# Interface swaps in a minibinder against acyl-homoserine-lactone synthase

The target is an acyl-homoserine-lactone synthase from Alphaproteobacteria.

Target sequence: MQVHIIRAPVSGGASPLLEENFRLRHRIFVDLQGWSELRRPDGRDVDDFDNADATHILLTDGDELVGGSRITPLNRPNLLQTVFNGLVLGNLPADPSLGADWTRFYVRPDRREGRRRAPESAALFCAMMEYALSEGFTFITFVSSLSMVELGTSVGWRITPLGAPVLVDGKATVAAWIEVSEQALYNVRRATGMSQALIPASALRRGSVGVVTA

Starting minibinder sequence: MSLEEMKEKAKEYLKIIEKIPGYEEYDVFSSEEYLEMLEELYEKYGPKAAKILLKLIEILSKR

A model of the two together, with the target as the first chain:
């Protein structure tokens, strides 16, 4: 499996892999999970946060896209502080410049097969923590199900809620943050068996990451 | 499950949470606030909503 770090283009169309990501997000979040407000006639899940501030962490197995997620710095417009602001009752643990919002996490349903720790989920968890450390973030926010909070805790991450859980479209949903640290990276690598770095060092350098443009 | 049973289970988990290093520095809610929320959810939205918060508290006790 290979991890791709793709910053959204500022002009033109998205790369082929990023286009596939938007179609797969629509299939998963809209068609399978019932987030009907995300439905688009073109069958692509693209929102206002798929912009130049976004970093997409995508996972391939051979030529197949098998999972992905999106990271947006919290000092930029983001889902947590707009769409999900009503879920946030507490303060962030630090200045927003030290945090990022982790959104649109998915693994292809045929890859999960009912497993909590599919290898694809493990890879995306490790890659997110590698990326967050390299960017100098100290915390990562997310909005998800309680089962995802439980999964994150089980890999040794310290996860702290930002509010009470609520029903969003019938699903128990909570805003929370993950502590970013070398210990958190060590913990998830140990828990998942993903002992080696997944993101090439060249892709982690600011201003020299592998960006695929249209 | 009754509200009182849920509160007793929550108290058990909260005792574990209170022993986690850094609990007061990082957690948004005190133990008293969690219990107040549990009761409020039960009364406003019924036992199903309260069970969701109880599950979150359980998860946090395993951090």

All structures and effects are computed rather than measured, with each effect drawn from a comparison of predicted interfaces.

## Y26R and I52A

The first variant combines Y26R in a binder loop with I52A in helix 3, and its predicted effect is positive. Tyr26 lies against target Trp177, whereas Arg26 rests on target Arg158, despite their like charges, and hydrogen-bonds to target Thr160. Ile52 spans target Pro165, Leu167 and Ala172, of which the smaller alanine keeps only Pro165. Either swap could account for the gain. Both carry forward into the parent, the best design so far, on which the next variant is built and against which it is judged.

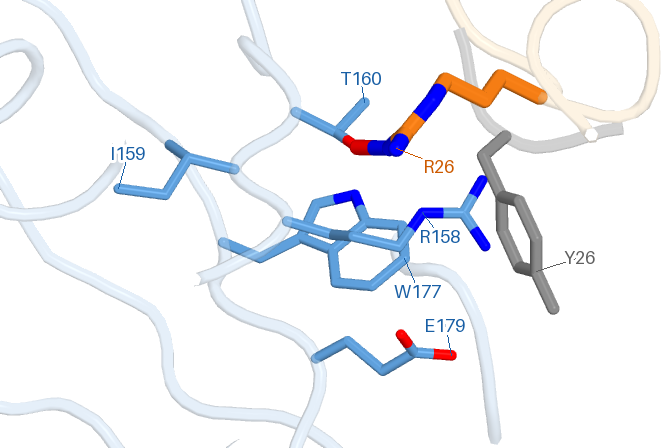
Y26R, with the old side chain gray, the new one orange, and target residues including Arg158, Thr160 and Trp177 blue. The close-ups each come from a single predicted structure, whose polar contacts are dashed; the text follows the consensus of the predictions, so the two can differ.

## A52R and I59R

Placing arginines in helix 3 through A52R and I59R is predicted to impair binding severely. In the parent, Ala52 meets target Pro165, and Ile59 covers target Leu146, Val149 and Glu150. The variant has no reliable placement on the target, so its contacts are unknown. Long, charged side chains plausibly suit these largely nonpolar sites poorly, and neither swap is kept.

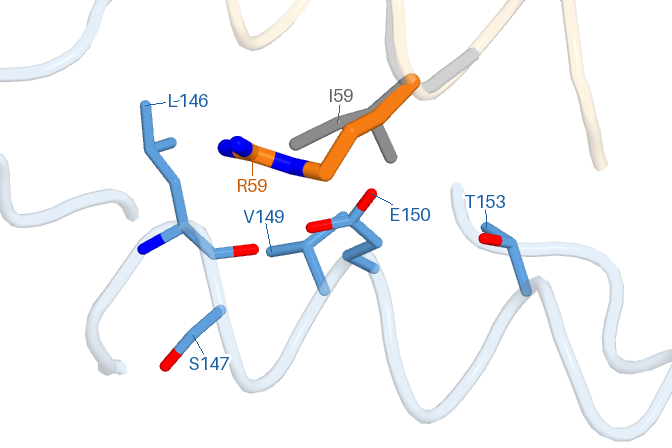
I59R near target Leu146, Val149 and Glu150, with the variant overlaid on the parent's pose.

## F29H

The loop swap F29H has a negative predicted effect. Phe29 sits against target Leu89, Leu162 and Gly163, while histidine only grazes Pro161, Leu162 and Gly163. A smaller, more polar ring probably covers this hydrophobic patch less well, and the parent retains phenylalanine.

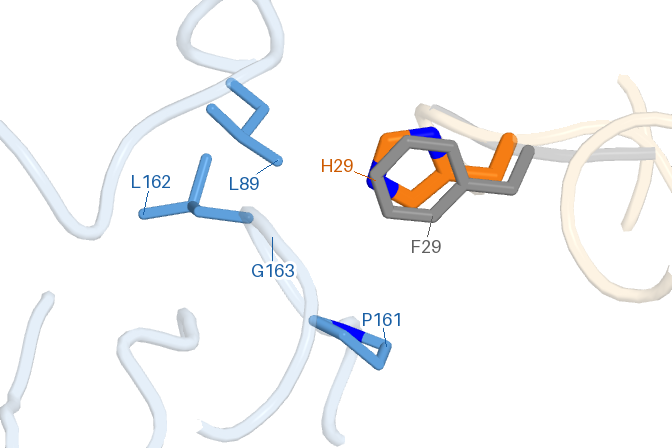
F29H beside target Leu89, Pro161, Leu162 and Gly163.

## F29A and M37E

Together, F29A in the loop and M37E in helix 2 are predicted to impair binding. Alanine gives up the ring's contacts with target Leu89, Leu162 and Gly163 and forms no lasting replacement. Glu37 still meets target Ala164, as methionine does, but brings a charge to a nonpolar partner. Loss of the ring would fit the F29H result, although either swap may contribute. Both are discarded.

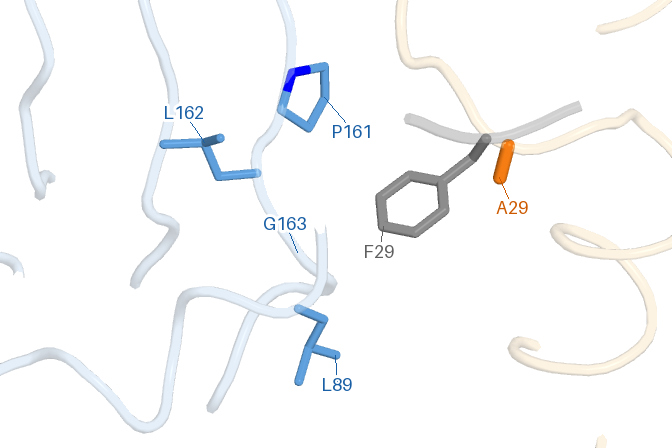
F29A with target Leu89, Pro161, Leu162 and Gly163.

## K55Y and R63L

For K55Y in helix 3 with R63L at the binder's C terminus, the predicted effect is strongly negative. The parent's Lys55 leans on target Leu146, and its Arg63 lightly brushes target Thr153 and Trp157. The variant cannot be positioned with confidence, and these modest contacts do not readily explain so large a loss. Both basic residues stay.

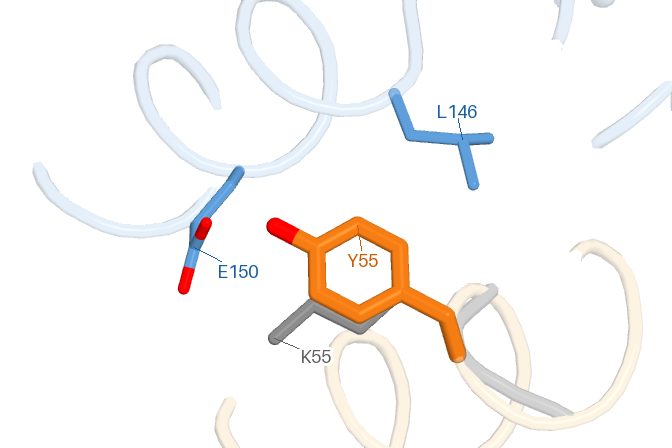
K55Y near target Leu146 and Glu150, with the variant superimposed on the parent's pose.

## R26V and L60A

Pairing R26V in the loop with L60A in helix 3 is predicted to impair binding greatly. Valine cannot supply the side-chain hydrogen bond from Arg26 to target Thr160 and has less reach toward target Arg158. Alanine removes most of the side chain that Leu60 sets against target Pro161. Either loss could matter, but no dependable complex emerges to examine, and the parent is unchanged.

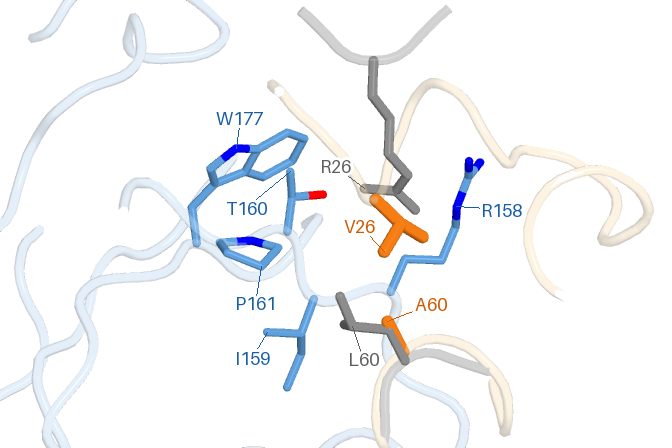
R26V and L60A near target Arg158, Thr160 and Pro161, with the variant overlaid on the parent's pose.

## K48R and L56M

The helix 3 swaps K48R and L56M give a negative predicted effect. Lys48 lies along target Leu167, whereas arginine only skims Leu167 and Gly170. Met56 keeps the leucine's contacts with target Leu146, Pro161 and Pro165 and adds Val174. The looser contact at binder position 48 or the greater flexibility of methionine may outweigh that added reach. Neither swap carries forward.

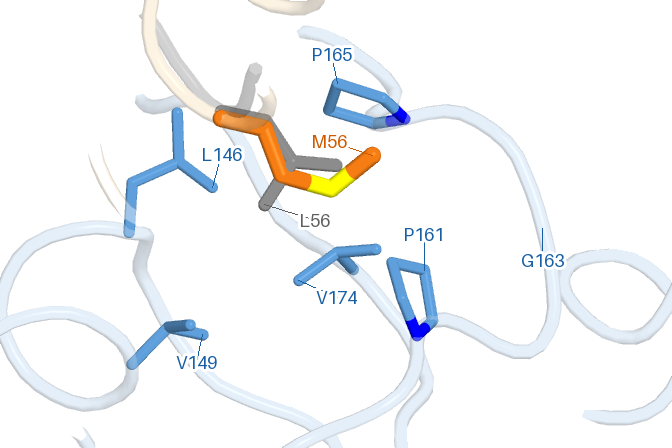
L56M among target Leu146, Pro161, Pro165 and Val174.

## S2D and D27N

With the loop swaps S2D and D27N, the predicted effect is neutral. Binder position 2 has no persistent target contact as serine or aspartate, and position 27 goes from none to a glancing contact with target Thr160. Binder Arg63 also comes close to the like-charged target Arg158. The swapped positions appear peripheral, and the parent is retained.

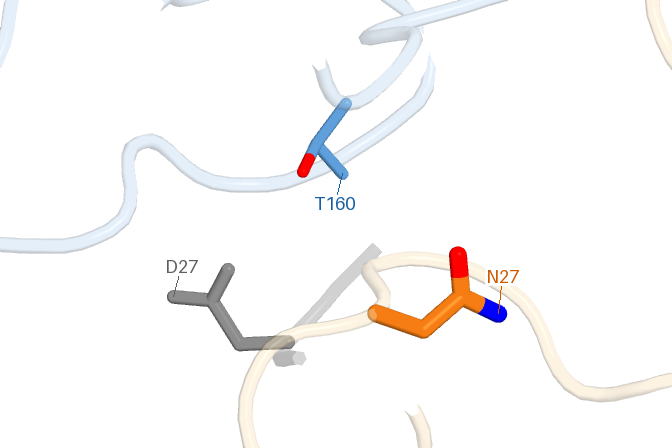
D27N beside target Thr160, with the parent overlaid on the variant's pose.

## V28N

On its own, the loop swap V28N is predicted to improve binding. Val28 makes only faint contact with target Asn91, Thr160, Pro161 and Leu162. Asparagine settles against target Gly90 and Asn91 and hydrogen-bonds to the backbone of Asn91 and Pro161. Its amide can both donate and accept hydrogen bonds, so it probably helps by bridging separate stretches of target backbone in a way valine cannot. Asn28 joins the parent.

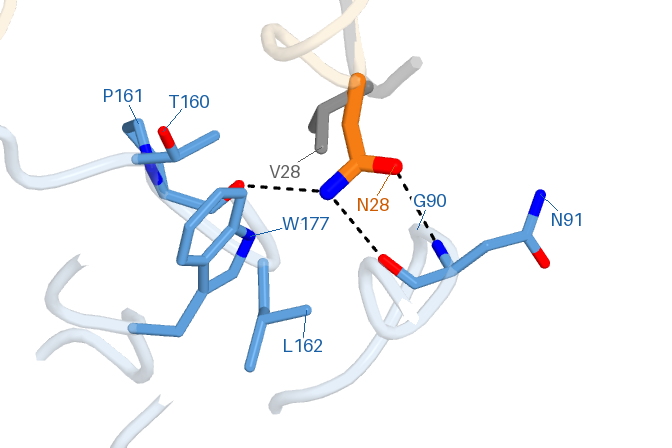
V28N with target residues including Gly90, Asn91 and Pro161.

## E40K and A49H

Combining E40K in helix 2 with A49H in helix 3 has a positive predicted effect. Ala49 scarcely reaches target Leu167, while the histidine ring lies against both Val166 and Leu167. Binder position 40 has no stable target contact before or after. Fuller coverage of this target strand is a plausible cause, but a contribution from the charge reversal cannot be excluded. The variant becomes the parent.

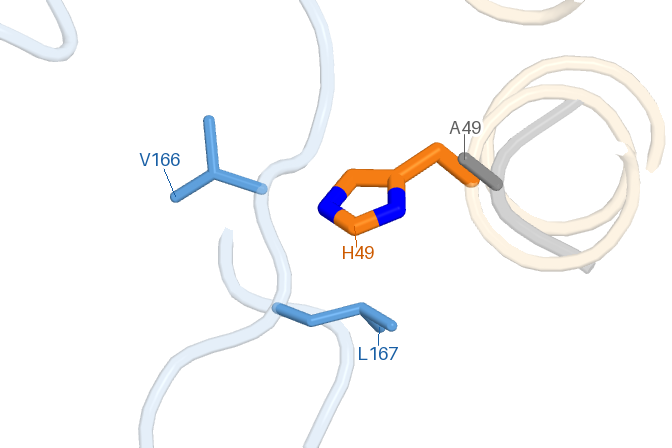
A49H beside target Val166 and Leu167.

## H49Y and L56W

The predicted effect of H49Y and L56W, both in helix 3, is strongly negative. Tyr49 keeps target Leu167 but loses Val166. Trp56 retains the leucine's partners, adds target Val149, Val174 and Ala176, and hydrogen-bonds to the backbone of target Gly163.

Elsewhere, binder Phe29 trades target Gly90 for Pro161, and binder Lys55 gains a salt bridge to target Glu150. Binder Met37 and Arg63 lose their packing against target Ala164 and Thr153, respectively. The larger rings may shift the binder enough to outweigh the new contacts, and both are dropped.

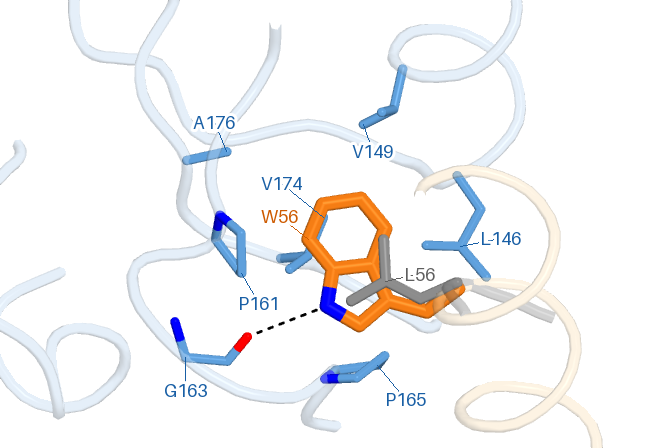
L56W among target residues including Leu146, Val149, Gly163 and Val174.

## N28P

Introducing proline into the loop with N28P is predicted to impair binding sharply. Pro28 still meets target Gly90, but the hydrogen bonds to the backbone of target Asn91 and Pro161 disappear, and binder Arg63 no longer rests on target Thr153. This supports a role for the asparagine amide, although proline may also distort the loop. The parent keeps Asn28.

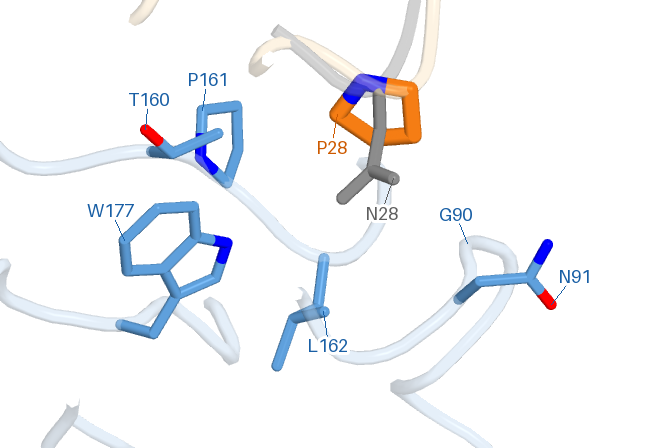
N28P with target residues including Gly90, Asn91 and Pro161.

## R26E and A52Q

A variant carrying R26E in the loop and A52Q in helix 3 shows a negative predicted effect. Glu26 replaces the like-charge pairing at target Arg158 with a salt bridge, but it also sits near the negatively charged target Glu179. Gln52 keeps target Pro165 and adds Ala172. Repulsion from Glu179 may offset the salt bridge, or binder position 52 may prefer a small residue, as the isoleucine and arginine comparisons also allow. Neither swap is adopted.

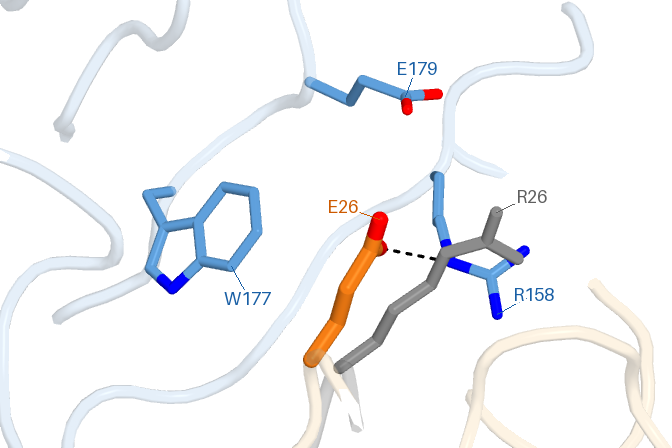
R26E beside target Arg158, Trp177 and Glu179.

## L41D

In helix 2, L41D has a strongly negative predicted effect. Leu41 is only marginally in contact with target Ala164 and Pro165, and aspartate makes no consistent contact. That small direct loss hardly explains the outcome, but packing also lapses between binder His49 and target Leu167, and between binder Arg63 and target Thr153. Leucine may support the arrangement of the binder's helices, and it stays in the parent.

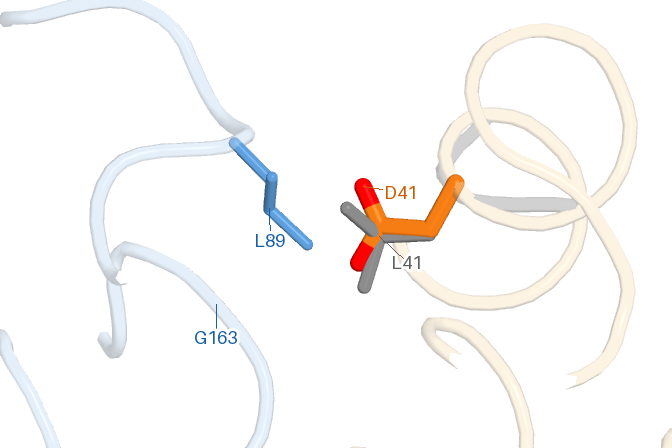
L41D with target Leu89 and Gly163, with the parent superimposed on the variant's pose.

## L60F

The helix 3 swap L60F is predicted to impair binding. Leu60 contacts target Pro161, and phenylalanine extends this to Val149, Thr153 and Ile159. Binder Phe29 also gains target Pro161, but binder Leu56 loses it, and binder Ile59 loses target Val149. The ring seems to win its contacts at the expense of its helix neighbours, and Leu60 is retained.

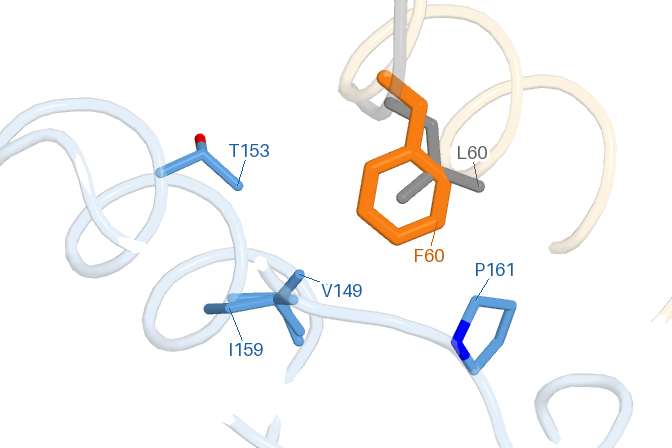
L60F among target Val149, Thr153, Ile159 and Pro161.

## M37R and R63V

When M37R in helix 2 accompanies R63V at the C terminus, the predicted effect is negative. Arg37 meets target Ala164 as methionine does. Arg63 rests on target Thr153 and hydrogen-bonds to the backbone of target Ile159, while the short, nonpolar valine does neither. Binder Phe29 also loses target Leu89 and Gly90. These losses could explain the result, but the swaps are not tested separately. Both are set aside.

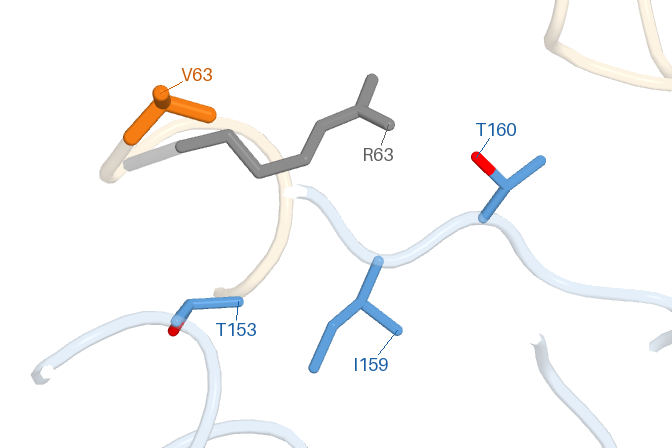
R63V beside target Thr153, Ile159 and Thr160.

## I59N

The single swap I59N in helix 3 is predicted to impair binding severely. Ile59 lies across target Leu146, Val149 and Glu150, and with asparagine there the binder finds no trustworthy bound position. A polar amide is probably a poor substitute for a branched hydrocarbon on this target helix, which also fits the variant containing I59R. Isoleucine remains.

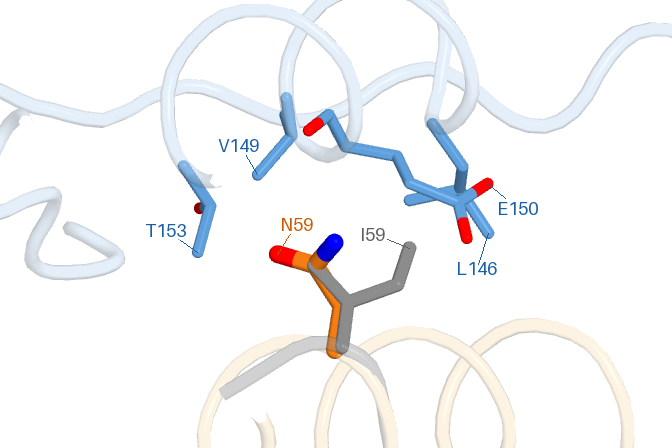
I59N near target Leu146, Val149 and Glu150, with the variant overlaid on the parent's pose.

## Y26R, V28N, E40K, A49H and I52A combined

The best design overall carries these five swaps. Its modelled interface is confident, and its predicted binding is far better than that of the starting design.

Final sequence: MSLEEMKEKAKEYLKIIEKIPGYEERDNFSSEEYLEMLEKLYEKYGPKHAKALLKLIEILSKR

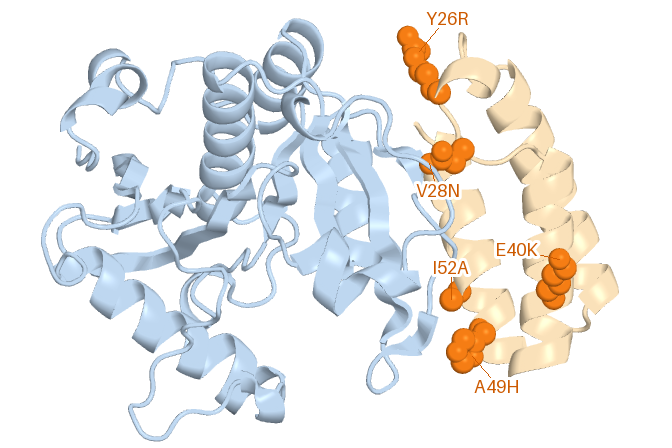
The final complex, with the target pale blue, the binder pale orange and the side chains that differ from the start as orange spheres.

## What the predictions favor against this target

The predictions favor a hydrophobic face of moderate bulk on binder helix 3. Ile59 covers target Leu146, Val149 and Glu150, while binder Leu53, Leu56 and Leu60 together cover target Leu146, Pro161 and Pro165. In the binder loop, they favor phenylalanine at position 29 against target Leu89 and Leu162, and an amide at position 28 that can hydrogen-bond to the backbone of target Asn91 and Pro161. Binder position 41 prefers leucine to aspartate despite little direct contact.

Other preferences rest on paired swaps and are less certain. They include a small residue at binder position 52 over target Pro165, histidine at 49 against target Val166 and Leu167, and methionine at 37 against target Ala164. Long, basic side chains complete the binder's interface: Arg26 at target Arg158, Lys48 at target Leu167, Lys55 at target Leu146, and Arg63 at target Thr153 and the Ile159 backbone.

The predictions disfavor polar replacements at binder positions 29, 41 and 59, proline at 28, and aromatic bulk at 60 and possibly 56. An added contact or salt bridge is not enough by itself, since several variants that gain one also weaken other contacts or approach a like charge, and are predicted to bind less well.